The target was an SMI1/KNR4 family protein from Lachnospiraceae, possibly a single domain of it, and the binder was a nanobody. The site lay across several loops and adjoining strands, mixing hydrophobic and acidic side chains with exposed backbone.

Target sequence: MSIEWKYKIDLVDGAIANVSNKYGVKIPEDLVKLLEKANGATPSKTKFMVKVDEKLLGAILSFNPEEREADSFDTAMMMNFDKNILPFGIDPFGNYICYNVNSGHIVFFDHEENATIDIAENLKDFINMLYE

Starting nanobody: EVQLVESGGGLVQAGGFLRLSCELRGSILGRYAMAWFRQAPGKEREFVAGMSLVTLYAEFVKGRFTISRDNAKSTVYLQMSSLKPEDTAIYFCARSRGFRLSSSAEAYYYWGRGTQVTVSS

All structures were computed, and every statement about binding rests on a prediction rather than a measurement. Numbering runs sequentially along each chain and follows no antibody scheme.

At the start, the nanobody's CDR1 lay against target Tyr7, Ile9 and Glu69, and its CDR2 against Thr46, Leu56, Pro92 and Phe93. CDR3 reached from target Asp71 to Gly94, and its Arg95 formed a salt bridge with Glu69.

The first design combined Y32R in CDR1 with G98D and R100K in CDR3. Tyr32 had packed on target Glu69 and hydrogen-bonded to its side chain and backbone, Gly98 had grazed Asp71, and Arg100 had rested on Gly94. Predicted binding was greatly reduced, and no reliable pose emerged. An aspartate beside target Asp71 may have been repelled, or the ring at 32 missed, but the effects could not be separated.

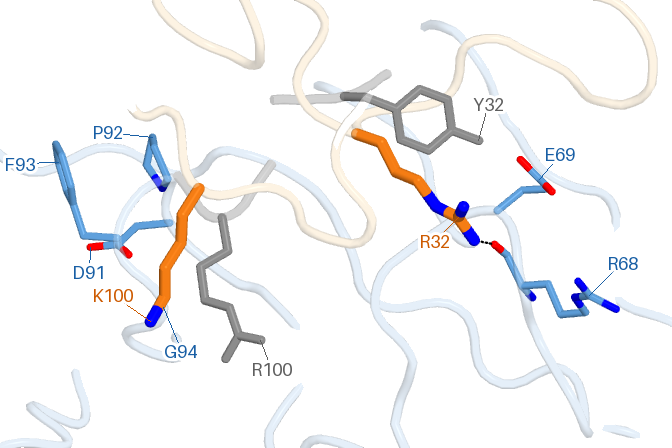
R100K and Y32R near target Glu69 and Pro92 to Gly94, with old side chains in gray, new ones in orange and target residues in blue. The close-ups each come from a single predicted structure, whose polar contacts are dashed; the text follows the consensus of the predictions, so the two can differ.

The next design made R97A, R100Q and L101I in CDR3. Arg97 had brushed target Glu69 to Asp71 and Thr75, Arg100 had lain on Gly94, and Leu101 had shared a backbone hydrogen bond with Pro92. The set was predicted to be neutral and was not kept. Ala97 remained peripheral, Gln100 packed on Phe93 and Gly94, and Ile101 preserved the backbone bond. Neither arginine seemed essential.

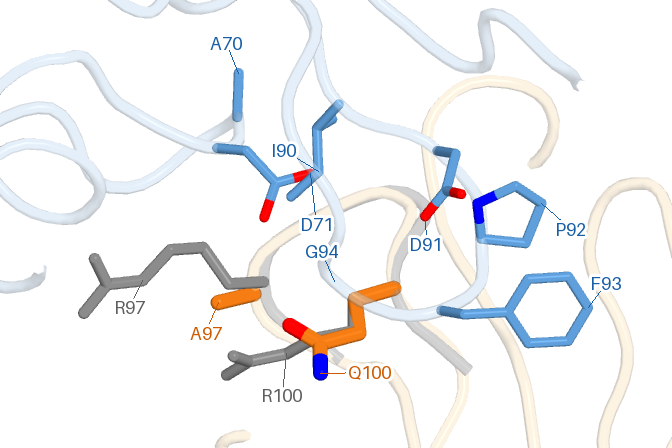
R100Q and R97A, with target Ala70, Asp71 and Ile90 to Gly94.

L53K in CDR2 was paired with Y110K in CDR3. Leu53 had packed against target Thr46, Leu56 and Pro92, whereas Tyr110 had only skimmed Glu69. This was a far poorer predicted binder, without a dependable pose. Placing a charge on that largely nonpolar patch was a plausible cause, though Y110K may have contributed.

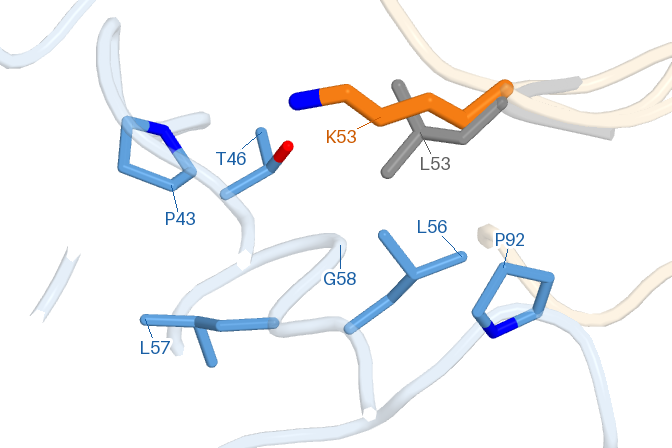
L53K, laid onto the earlier design's pose, with target Thr46, Leu56 and Pro92.

Another design joined L53P to G98Y, replacing the same leucine on the Leu56 patch and the glycine at the edge of target Asp71. The pair was predicted to be strongly deleterious, and the complex could not be modelled with confidence. Proline may have distorted CDR2, or CDR3 may have needed the flexibility of glycine at 98.

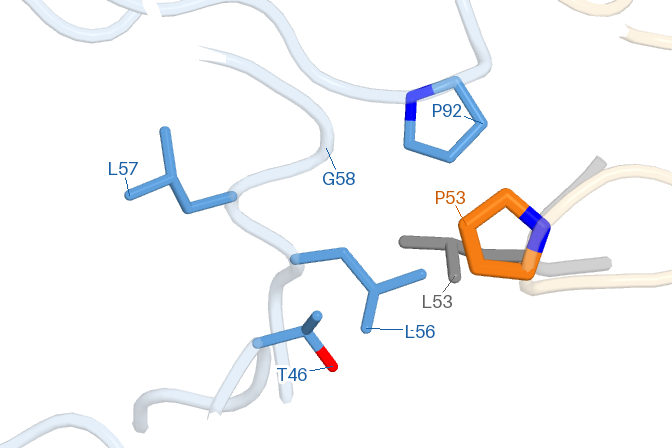
L53P, with target Thr46, Leu56 to Gly58 and Pro92.

L101N was tried alone, at the residue whose backbone bonded to that of target Pro92. It was expected to reduce affinity sharply. The nanobody adopted a different pose, with Asn101 off Pro92 and only just reaching Glu69. Since isoleucine had been tolerated, a hydrophobic side chain here probably helped hold the loop in position for the backbone bond.

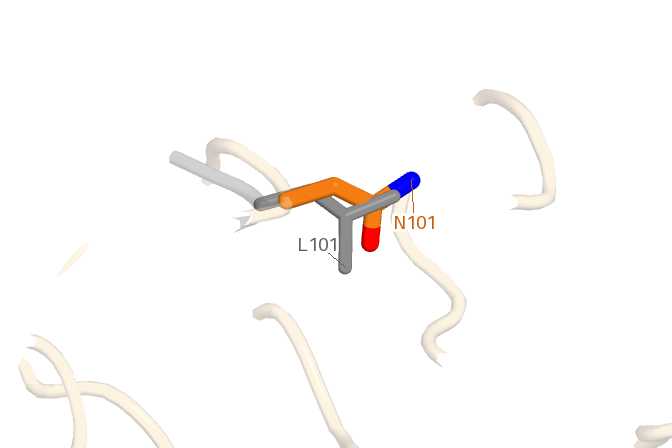
L101N, with the old binder laid onto the new pose and no target residue close enough to be drawn.

G30M in CDR1 came with L53Y. Gly30 had lightly touched target Tyr7 and Thr42, and Leu53 had covered Thr46, Leu56 and Pro92. Predicted binding fell steeply. Met30 merely grazed Tyr7, and Tyr53 packed on Leu56 alone. New hydrogen bonds from binder Arg31 and Tyr110 to target Glu69 did not compensate. Either replacement may have been too bulky.

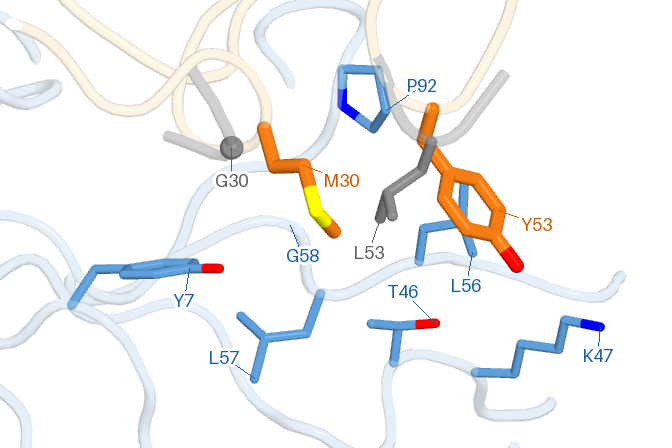
L53Y and G30M, with target Tyr7, Thr46, Leu56 and Pro92.

Y32P, R100Y and Y110P followed together. Tyr32 had bonded to and packed on target Glu69, Tyr110 had been at that residue's fringe, and Arg100 had contacted Gly94. The result was a much poorer predicted binder with no trustworthy pose. The prolines could have disturbed CDR1 and CDR3, though no mutation could be singled out.

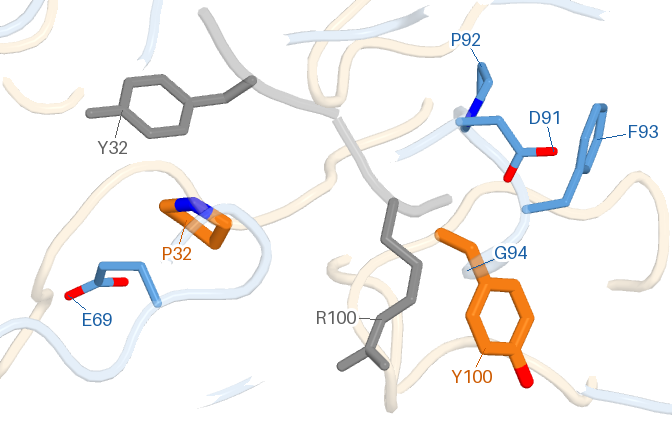
R100Y and Y32P, with target Glu69 and Asp91 to Gly94.

R31H changed only the CDR1 arginine that had packed on target Tyr7 and Ile9 and hydrogen-bonded to the Tyr7 backbone. The mutation was predicted to be deleterious. His31 packed on Tyr7 and Thr42 and bonded to Thr42, while binder Tyr110 gained a bond to Glu69. The Ile9 contact and the Tyr7 backbone bond were gone, however, suggesting that arginine's reach mattered.

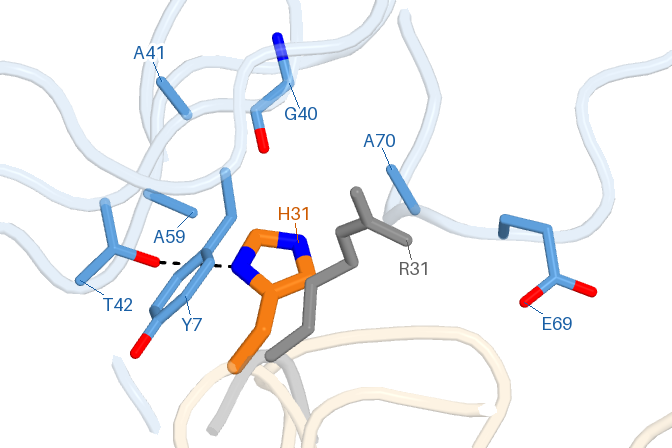
R31H, with target Tyr7, Thr42 and Glu69.

Y32F removed just the hydroxyl from the tyrosine that had packed on and hydrogen-bonded to target Glu69. Predicted binding was improved, and this became the best design so far, replacing the starting nanobody as parent. Phe32 kept the packing without the hydrogen bonds. The ring was apparently the useful part, and the hydroxyl may have cost more to bury than its bonds repaid.

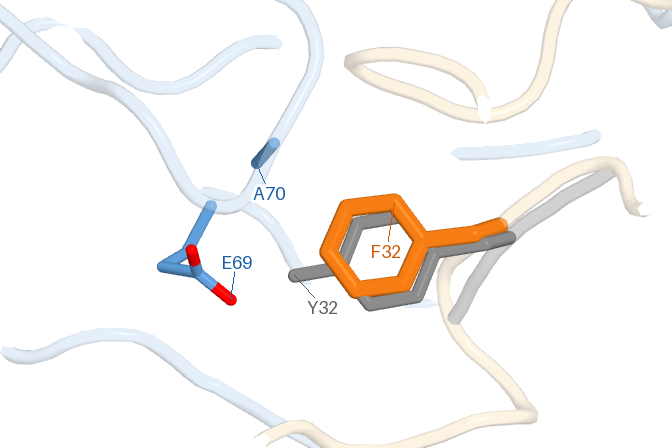
Y32F, with target Glu69 and Ala70.

On that background, I28T and F32I altered the CDR1 residues packing on target Tyr7 and Glu69, respectively. The pair was expected to reduce affinity greatly. Thr28 scarcely reached Tyr7, Ile32 made no consistent contact, and binder Arg31 lost its hold on Tyr7 and Ile9. CDR3 gained bonds from Arg97 to target Ala70 and from Tyr109 to Arg68, but the smaller side chains seemed to have unseated CDR1.

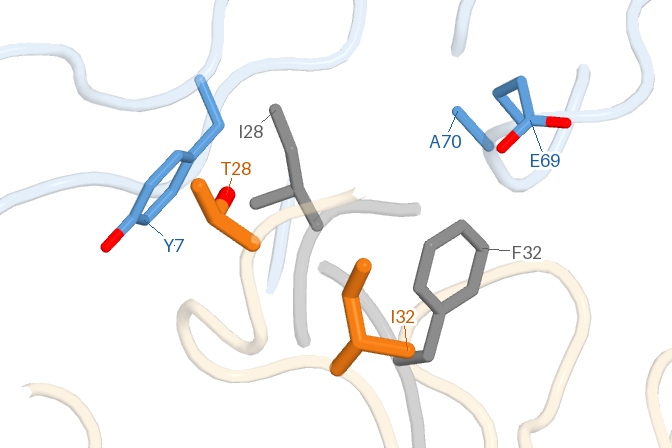
I28T and F32I, with target Tyr7, Glu69 and Ala70.

S52R in CDR2 and R97G in CDR3 changed two marginal residues: Ser52 had brushed target Pro92, and Arg97 had skirted Glu67, Arg68, Ala70 and Asp71. This design was a poorer predicted binder. Both new residues stayed marginal, while binder Phe99 exchanged packing on target Thr42 for Asp91. Alanine had been tolerated at 97, so a loosened loop or crowding at 52 was likelier than a need for Arg97, but the contacts did not settle it.

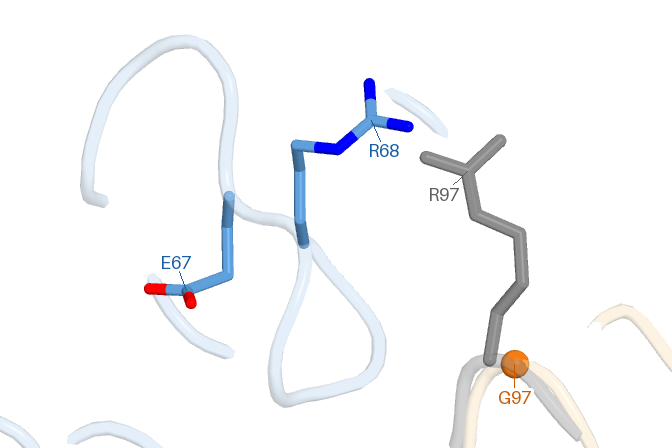
R97G, with target Glu67 and Arg68.

V54G and L101D both altered residues at target Pro92. Val54 had packed on it and on Phe93, and Leu101 had made the backbone bond. Predicted binding was severely reduced, with no credible pose. Glycine removed a hydrophobic contact, and aspartate echoed the polar L101N, so either could have been responsible.

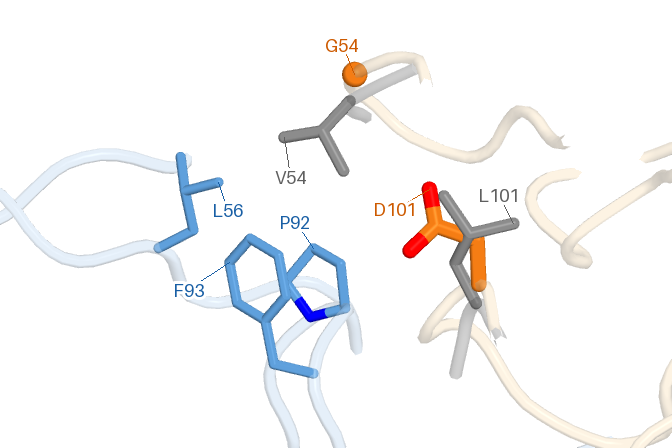
V54G and L101D, laid onto the earlier design's pose, with target Leu56, Pro92 and Phe93.

R31K, F32L and R100P were then combined. Arg31 had engaged target Tyr7 and Ile9, Phe32 had lain on Glu69, and Arg100 on Gly94. The combination was predicted to be highly deleterious. Lys31 only grazed Thr42 and Leu32 had no lasting contact, although Pro100 packed on Ile90 and Gly94. Target Glu69 also lost its salt bridge with binder Arg95 and a hydrogen bond from Ser27, and Phe99 again traded Thr42 for Asp91. As with isoleucine, an aliphatic residue at 32 appeared unable to stand in for the ring, though neither was tested alone.

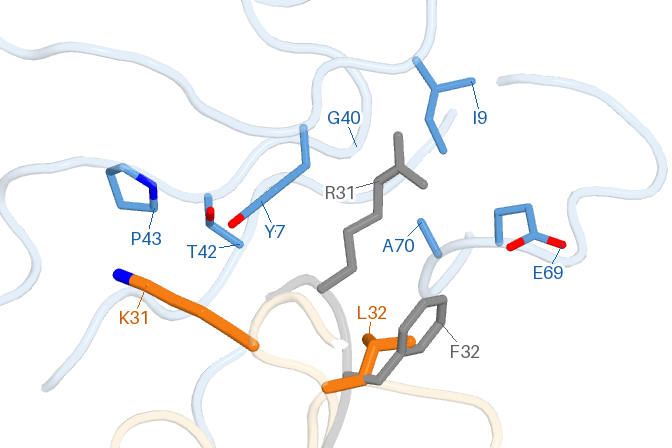
R31K and F32L, with target Tyr7, Ile9, Thr42 and Glu69.

G30A was paired with R100K. Gly30 had been in faint contact with target Tyr7 and Thr42, and Arg100 had packed on Gly94. The pair was expected to enhance affinity, and both mutations joined Y32F in the best design so far. Ala30 packed on Tyr7, and Lys100 on Phe93 as well as Gly94. Binder Arg31 gave up packing on Tyr7 but gained Ala70 and a bond to the Glu69 backbone, while Phe99 left Thr42. A methyl group may have fitted where methionine had not, although the credit could not be divided. The result also suggested that R100K had not driven the first design's loss.

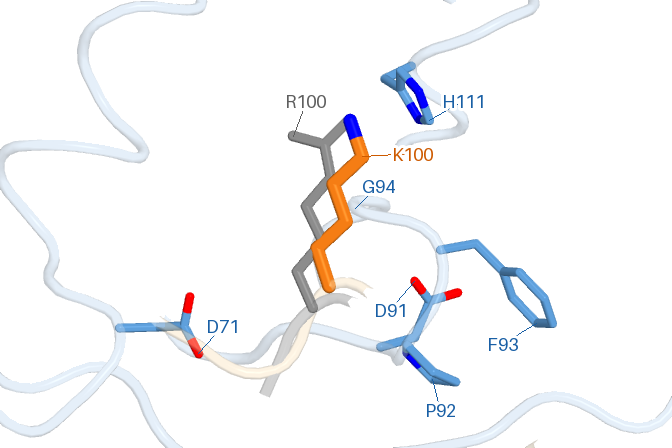
R100K, with target Asp71, Phe93, Gly94 and His111.

L53I, F99I and S102E were added to that design. Leu53 now packed on target Thr46 and Leu56, Phe99 packed on Gly58 and Pro92 with its backbone bonded to Asp71, and Ser102 had no regular contact. This was a better predicted binder, and all three were kept. Ile53 regained Pro92, and Ile99 packed on Gly58 and Ile90 while retaining the Asp71 bond. Glu102 stayed off the target. The branched side chains may have fitted the hydrophobic surface more closely, but no mutation was isolated.

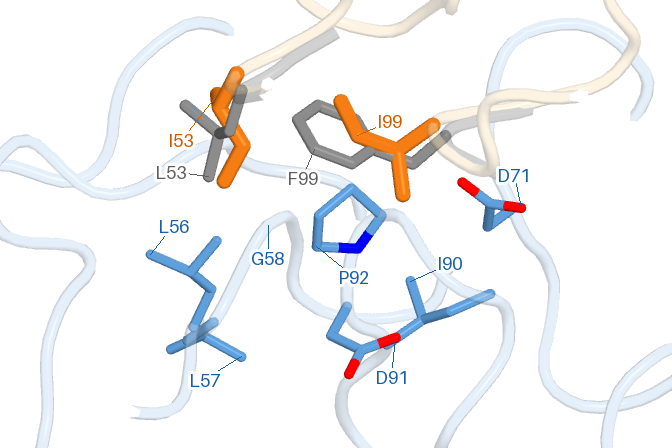
F99I and L53I, with target Leu56, Gly58, Asp71, Ile90 and Pro92.

That design was the best overall, carrying G30A, Y32F, L53I, F99I, R100K and S102E. It was a far better predicted binder than the start, and its interface was modelled with confidence.

Final nanobody: EVQLVESGGGLVQAGGFLRLSCELRGSILARFAMAWFRQAPGKEREFVAGMSIVTLYAEFVKGRFTISRDNAKSTVYLQMSSLKPEDTAIYFCARSRGIKLESSAEAYYYWGRGTQVTVSS

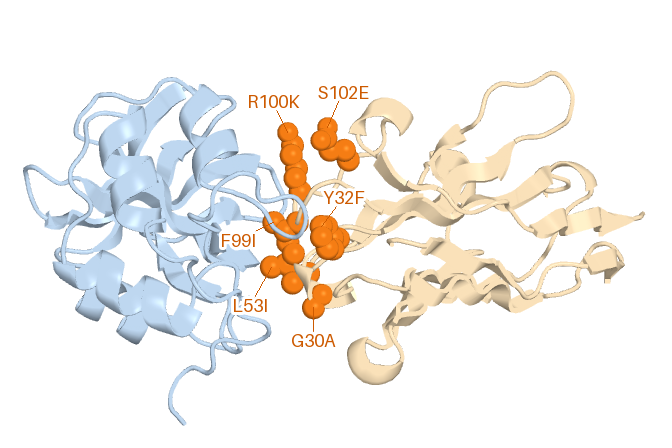
The whole final complex, with the target in pale blue, the binder in pale orange and side chains that differ from the start as orange spheres.

Around target Tyr7, Ile9 and Glu69, the predictions favored a CDR1 with Ile28 and a small Ala30 on Tyr7, a long Arg31 bonding to target backbone, and an aromatic ring at 32, preferably phenylalanine. Binder Ser27 and Arg95 supplied the polar partners for Glu69. On the surface formed by target Thr46, Leu56, Gly58, Ile90, Pro92 and Phe93, they favored medium-sized aliphatic residues: Ile53, Val54 and Ile99. Binder positions 99 and 101 tied CDR3 to target Asp71 and Pro92 through backbone bonds, with leucine or isoleucine suiting 101. Position 100 accepted a long, flexible side chain, whether lysine, arginine or glutamine.

The clearest changes to avoid, each tested alone, were asparagine at 101 and histidine at 31. Evidence from combined mutations also argued, less firmly, against nonaromatic residues at 32, lysine, proline or tyrosine at 53, aspartate at 101, shrinking 28 or 54, and replacing Gly98. Extra hydrogen bonds did not make up for lost packing in these predictions.